# Fitting a nanobody to the loops of a TNT-related protein

How can a binder grip a surface that mixes exposed hydrocarbon, bare backbone and charged side chains? Covering the hydrocarbon pays, but burying polar groups without partners costs energy. That was the problem posed by this site on the glycohydrolase toxin TNT-related protein from Buchananella hordeovulneris.

The target: MEEVSVNWAPNRGLIPGTEQLFTRLADFTAAFGDIVDRVGHPGGRFFEVQVNGRPLTIGQRAIDPRRAVEPLYRYRIVDLPPGWAIRVGTIAPALGGRGGGTQIQILDQLGGAKTALALVDKGVLVSWPTSR

The starting nanobody: QVQLVESGGGLVQPGGSLRLSCAASGINFRASVVGWYRQAPGKQRELVARSFSVKYLQYADSVKGRFTISRDNDKSTVYLQMNSLKPEDTAVYYCNIASSDGEDDEPEYSWGQGTQVTVSS

Modelled complex:
């Protein structure tokens, strides 16, 4: 069978060996809190953990600096359905950023990483108003 | 384009063993969640075993201690070693790959065509 080579980011852009998997929300929350955010619209499936109520910098997220103009969306994780999981890793340096932030994805019962919109619709995430 | 090639099914006596393989192409296998599911006639498809990574594995209660999932990320292949097979393990076995890499909005799910496992004396 011929192997098809594609231009994938190494280890999903995460530092090797930093992967953690949580199947119980309480275990995740004890380690990382329950507040995550995302630069960009809710059709995306990567989130970063806030530290002490503060969003990560663009450099800690190691994303394209041009995305600094995109809105920041914040969410609280309120449920993790049976058979679902939270996958966690430490962001590697990239795109001029130092990395070091904690990135997550929320995986359904088939292991598919769900979008913020789908997670809100399912009741896994609650969206956060930016102001009163 | 994702392609999955399953192999290793067949007819075996109770207590026997089989090893299923599922080779993938066209996907970032290392970043993917891969798993084995089965469907017996008249039943719904059910989880058998799932690999979130080399380190994090999950099994259905009915197969714990008898079946082992493993993956070879360098060969883009997931395996299911099935030992101590019982008649109730008779089913079509499917591999599934769920992509959670990239910034696309929706996950992509790919299923193999299935391979028959029959456990009969």
């Amino acid at each position: 069978m011929e192997e098809v080579s594609v231009n994938w980011a190494p280890n999903r852009g995460l530092i090797p060996g930093t992967e953690q998997l949580f199947t119980r929300l309480a275990d995740f929350t004890a380690a990382f809190g329950d507040i995550v955010d995302r630069v960009g619209h809710p059709g995306g499936r990567f989130f970063e953990v806030q530290v002490n109520g503060r969003p990560l910098t663009i450099g800690q997220r190691a994303i394209d600096p041009r995305r600094a103009v995109e809105p920041l969306y914040r969410y609280r994780i309120v449920d993790l359905p049976p058979g679902w999981a939270i996958r966690v890793g430490t962001i590697a340096p990239a795109l001029g950023g130092r990395g070091g932030g904690t990135q997550i994805q929320i995986l359904d019962q088939l292991g598919g990483a769900k979008t913020a919109l789908a997670l809100v619709d399912k009741g896994v995430l609650v969206s956060w108003p930016t102001s009163r | 384009q994702v392609q999955l090639v399953e192999s290793g099914g067949g007819l075996v006596q109770p207590g026997g063993s089989l090893r299923l393989s599922c080779a993938a192409s066209g996907i970032n296998f290392r970043a993917s969640v891969v798993g084995w599911y089965r469907q017996a006639p008249g039943k719904q498809r059910e989880l058998v075993a799932r690999s979130f990574s080399v380190k994090y594995l999950q099994y259905a209660d009915s197969v714990k201690g008898r079946f082992t999932i493993s993956r070879d990320n360098d060969k883009s292949t997931v395996y299911l070693q099935m030992n101590s097979l019982k008649p109730e393990d008779t089913a079509v076995y499917y591999c599934n790959i769920a992509s959670s890499d990239g910034e696309d909005d929706e996950p992509e799910y790919s299923w193999g065509q299935g391979t028959q496992v029959t456990v009969s004396s």

Every structure and verdict here came from computation, and none from measurement. Residues are numbered sequentially along each chain, without an antibody numbering scheme.

At the start, the binder's CDR2 lay against target residues E19 to L21, while CDR1, CDR3 and the framework gathered around the target loop from D108 to K114. Each variant carried replacements in the binder and was compared with the current lead.

## 1. F52->I

Binder F52, in CDR2, rested on target L21, A85 and L107. With isoleucine there, the variant outperformed the start in silico and became the current lead. I52 kept L21 and L107 but left A85, and binder S100 picked up target R45. A smaller, branched hydrocarbon may have seated better between the leucines.

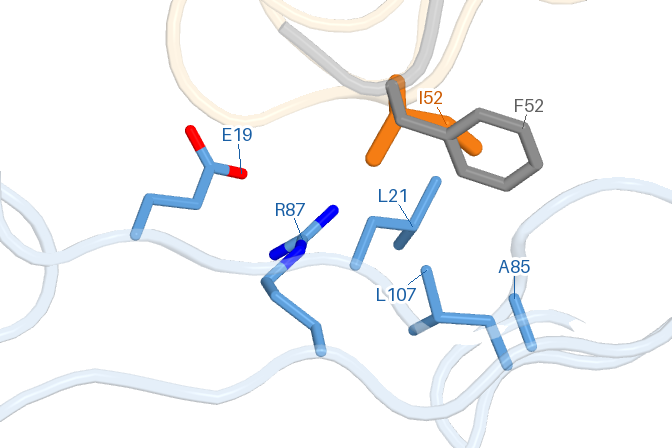
F52->I beside target L21, A85 and L107, with the old side chain gray, the new one orange and target residues blue. The close-ups each come from a single predicted structure, whose polar contacts are dashed; the text follows the consensus of the predictions, so the two can differ.

## 2. Y109->R

In CDR3, binder Y109 hydrogen-bonded to target D108 and lay against L110 and G112. Arginine was strongly disfavored by the calculation, and no reliable binding mode emerged. It could in principle pair with an aspartate, but probably made a poor substitute for the ring.

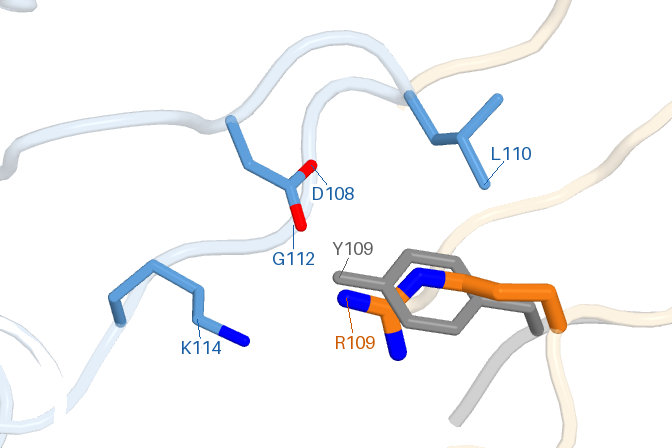
Y109->R laid onto the earlier pose, near target D108, L110 and G112.

## 3. G102->D, D104->T, E106->L

Within CDR3, the backbone of G102 hydrogen-bonded to target R45, D104 grazed target G43 to R45, and E106 formed a salt bridge with target K114 and hydrogen bonds with T115. The trio underperformed in silico.

D102 gained a salt bridge with target R38 and contacts from G44 to F46, but T104 and L106 found no lasting partners. The losses may have outweighed the new ion pair, though no single replacement could be blamed.

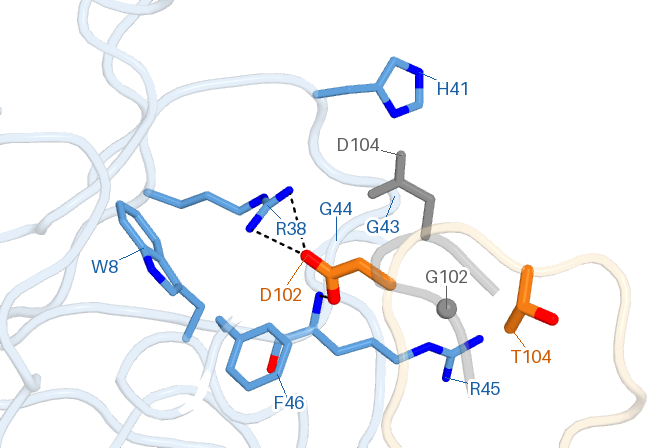
G102->D and D104->T near target R38, G44, R45 and F46.

## 4. Y109->N

Asparagine next replaced the binder tyrosine that touched target D108, L110 and G112. This was predicted to be very harmful, leaving the complex poorly defined. The short amide could still donate hydrogen bonds, but presumably lacked tyrosine's reach and flat surface.

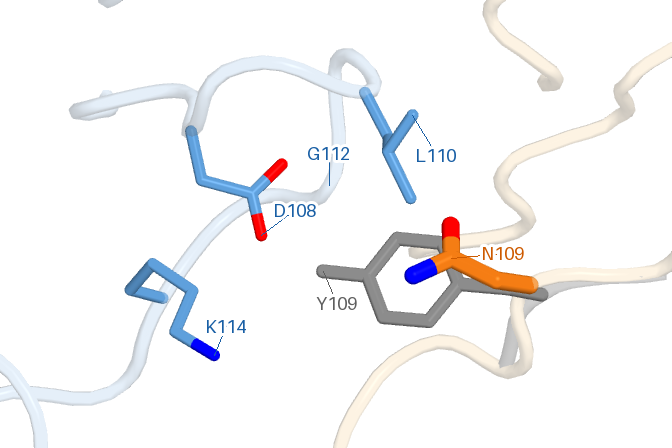
Y109->N superimposed on the earlier pose, with target D108, L110 and G112.

## 5. N96->Y

Binder N96, at the base of CDR3, only brushed target L110. The calculation disfavored tyrosine here. Y96 did hydrogen-bond to the L110 backbone, but binder S100 lost target R45 and binder E106 lost a hydrogen bond to target T115. The larger ring may have nudged CDR3 out of position.

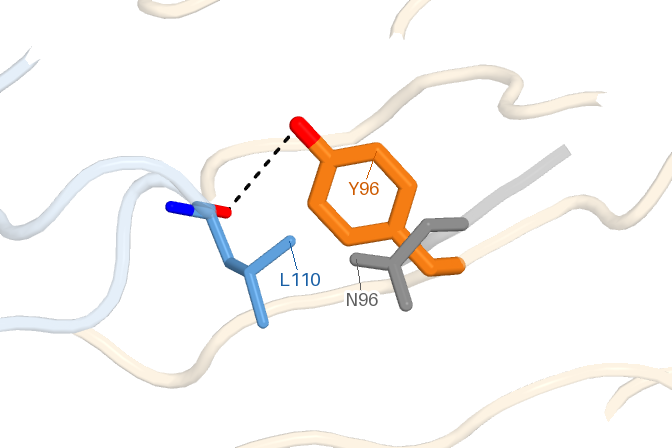
N96->Y next to target L110.

## 6. P107->Y

The binder's P107, in CDR3, sat against target G112, A113 and K114. The tyrosine variant underperformed badly in silico and had no dependable pose. Proline both stiffens a loop and fits compactly against backbone, and either property could have been missed.

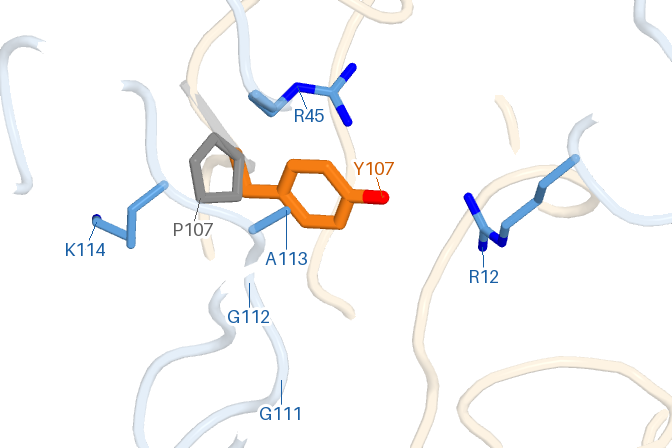
P107->Y alongside target G112, A113 and K114.

## 7. I52->E

Binder I52 touched target L21 and L107. Glutamate was predicted to do great harm, and the binder's placement became uncertain. Unlike phenylalanine or isoleucine, it would have had to give up water to sit between the leucines, a likely reason for the drop.

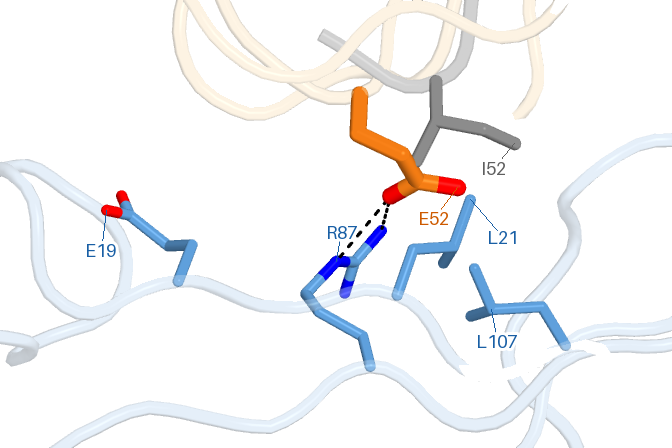
I52->E with target L21, R87 and L107.

## 8. G102->F

Binder G102 met target R45 through its backbone. Phenylalanine was heavily disfavored by the calculation, with no convincing complex to inspect. A bulky ring may have been hard to accommodate at this point in CDR3.

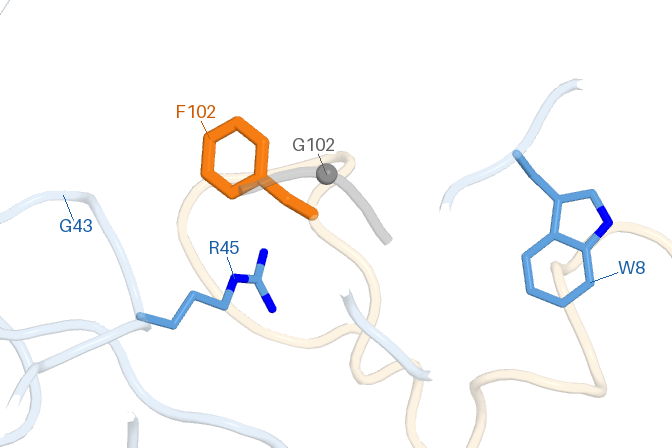
G102->F near target W8, G43 and R45.

## 9. V33->R

In CDR1, binder V33 rested on target G111. Arginine underperformed by a wide margin in silico and gave no trustworthy pose. Glycine lets a partner come very close, probably leaving little room for a long, charged side chain.

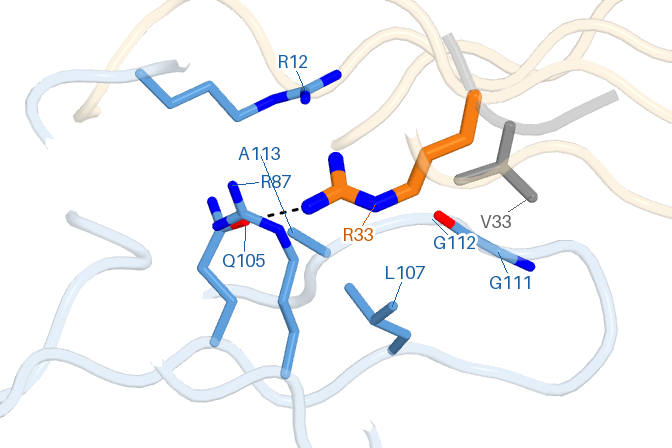
V33->R near target R87, L107 and G111.

## 10. A98->L

Binder A98 met the same target G111 from CDR3. Leucine was predicted to be severely harmful, and the docking became unreliable. Since the position stayed nonpolar, size was the likelier problem.

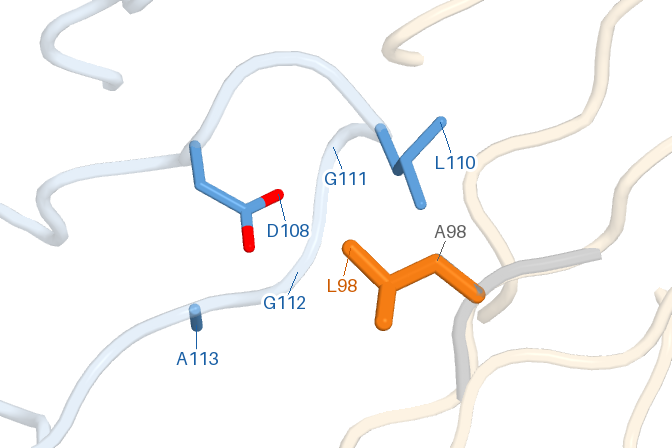
A98->L laid onto the earlier pose, beside target L110, G111 and G112.

## 11. Y56->N, D104->T, E106->K

Binder Y56, in CDR2, covered target E19 to L21 and hydrogen-bonded to the E19 backbone. Binder D104 skimmed target G43 to R45, and E106 held target K114 and T115. The calculation strongly disfavored the combination and settled on no credible pose. Lysine facing K114 could have brought repulsion, and asparagine offered less nonpolar cover, but these effects were not separable.

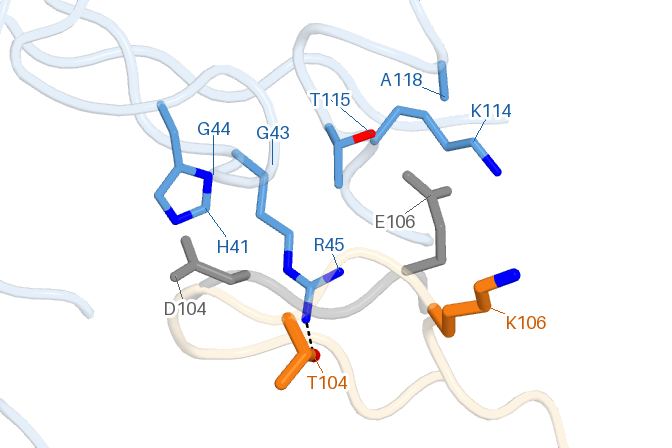
E106->K and D104->T near target R45, K114 and T115.

## 12. G26->S, Y56->L, G102->P

Binder G26, in CDR1, had no regular target partner, Y56 lay over target E19 to L21, and G102 bonded to target R45. Together the replacements were predicted to be helpful, and all three entered the current lead.

S26 stayed off the target, L56 kept the packing without the hydrogen bond, and P102 met target W8. Binder R50 also gained packing on target L110 and G111, and I52 on target R87, while binder A98 and S100 lost some contacts. Closer nonpolar fit or a stiffer CDR3 might explain the gain, but the credit belonged to the set.

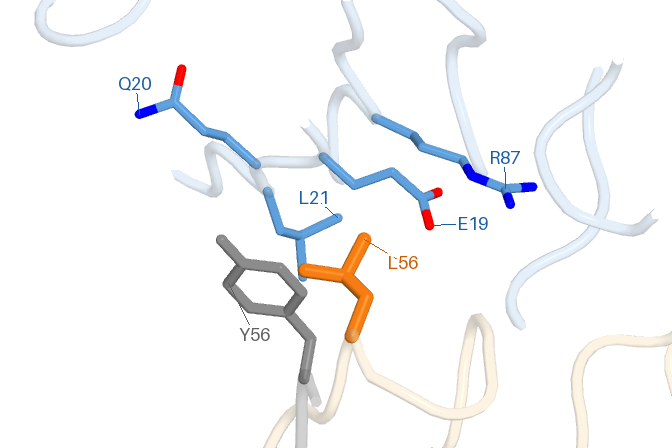
Y56->L against target E19, Q20 and L21.

## 13. L56->H, Q58->L, Y109->E

Binder L56 covered target E19 to L21, its CDR2 neighbor Q58 touched target L21, and Y109 engaged target D108, L110 and G112. This variant greatly underperformed the current lead in silico, without a well-defined complex. Swapping the ring for a negative charge beside D108 was a plausible cause, although the CDR2 replacements could have contributed.

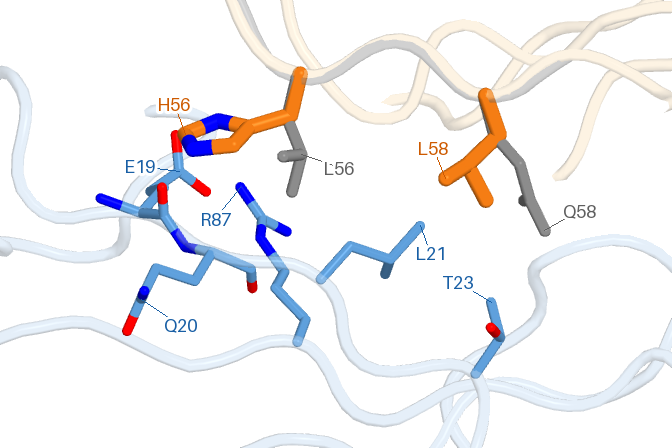
L56->H and Q58->L on the earlier pose, near target E19, Q20 and L21.

## 14. I52->F, L56->Y, P102->G

Binder I52 touched target L21, R87 and L107, L56 covered target E19 to L21, and P102 met target W8. Restoring the starting residues was predicted to be very harmful.

Hydrogen bonds returned from Y56 to target E19 and from G102 to target R45, but binder R50 stopped packing on target L110 and G111, and Q58 left target L21. Packing seemed to matter more than those bonds. The variant retained S26, so that serine could not sustain the lead's advantage alone.

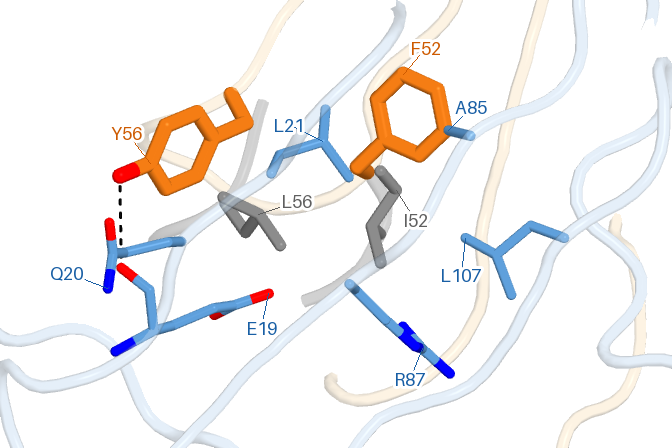
L56->Y and I52->F with target E19, L21, A85 and L107.

## 15. L56->N, Q58->N, Y109->E

Binder L56 and Q58 shared target L21, and Y109 lay along target D108, L110 and G112. These polar replacements were sharply disfavored by the calculation, and no firm pose resulted. Less cover for both target leucines was a possible cause, as was charge repulsion at D108.

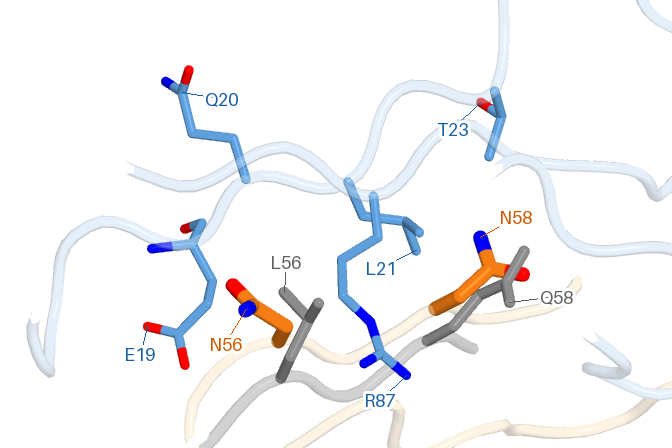
L56->N and Q58->N overlaid on the earlier pose, near target E19, Q20 and L21.

## 16. S99->V

Binder S99, in CDR3, made no persistent target contact. The valine variant outperformed the current lead in silico and took its place. V99 also stayed off the target, but neighboring S100 now packed on target A113 and hydrogen-bonded to its backbone. The branched side chain may have helped indirectly by shaping the loop.

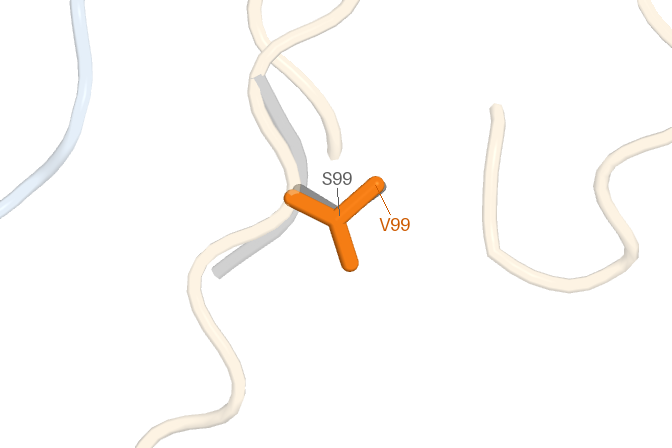
S99->V, with no target residue close enough to draw.

## 17. E106->L

Binder E106 formed a salt bridge with target K114. Leucine, this time alone, was predicted to be highly harmful. L106 had no stable partner, binder S100 lost target A113, and binder D101 lost its bond to target R45. The ion pair had probably helped anchor the surrounding loop.

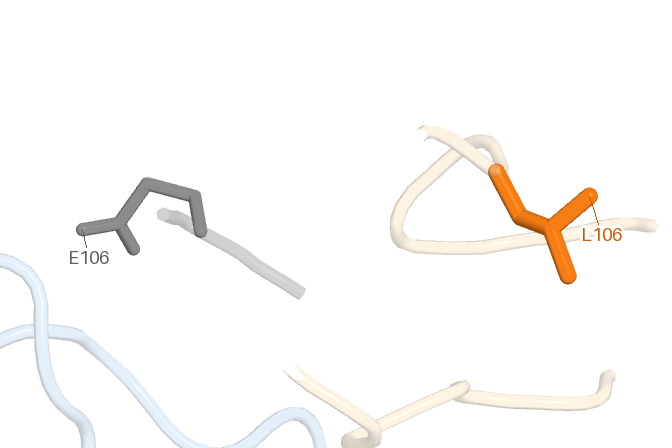
E106->L with the old binder laid onto the new pose and no target residue near enough to show.

## What this target wants

The best design was variant 16, carrying G26->S, F52->I, Y56->L, S99->V and G102->P. It far outperformed the start in silico, with a confidently predicted interface.

Its sequence: QVQLVESGGGLVQPGGSLRLSCAASSINFRASVVGWYRQAPGKQRELVARSISVKLLQYADSVKGRFTISRDNDKSTVYLQMNSLKPEDTAVYYCNIAVSDPEDDEPEYSWGQGTQVTVSS

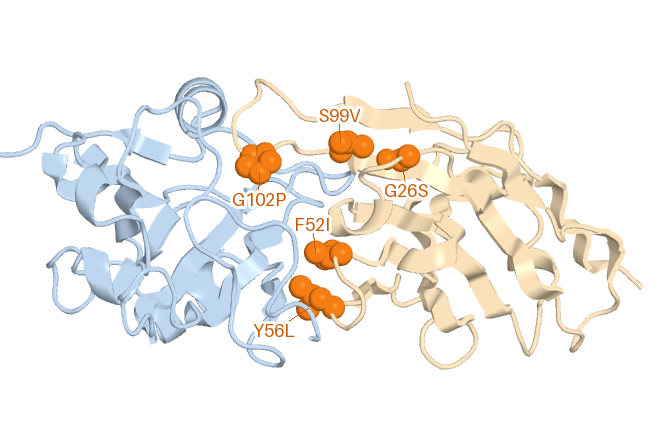
The final complex, with the target pale blue, the binder pale orange and side chains that differ from the start as orange spheres.

The predictions favored nonpolar cover around target L21 and L107, with isoleucine at binder 52 and, as part of a set with P102, leucine at 56. Around target L110 to G112, they favored small V33 and A98, compact P107 and the ring of Y109, which also hydrogen-bonded to target D108. Binder Y37, R50 and W111 completed the packing on target L110, but were never varied.

The calculation also favored an acidic side chain at binder 106, opposite target K114, and valine at 99, in a CDR3 whose backbone hydrogen-bonded to target R45. It argued against charge at binder 52, bulk at 33, 96, 98, 102 or 107, and giving up Y109 or E106. An added hydrogen bond or salt bridge did not guarantee better predicted binding when contacts were lost elsewhere.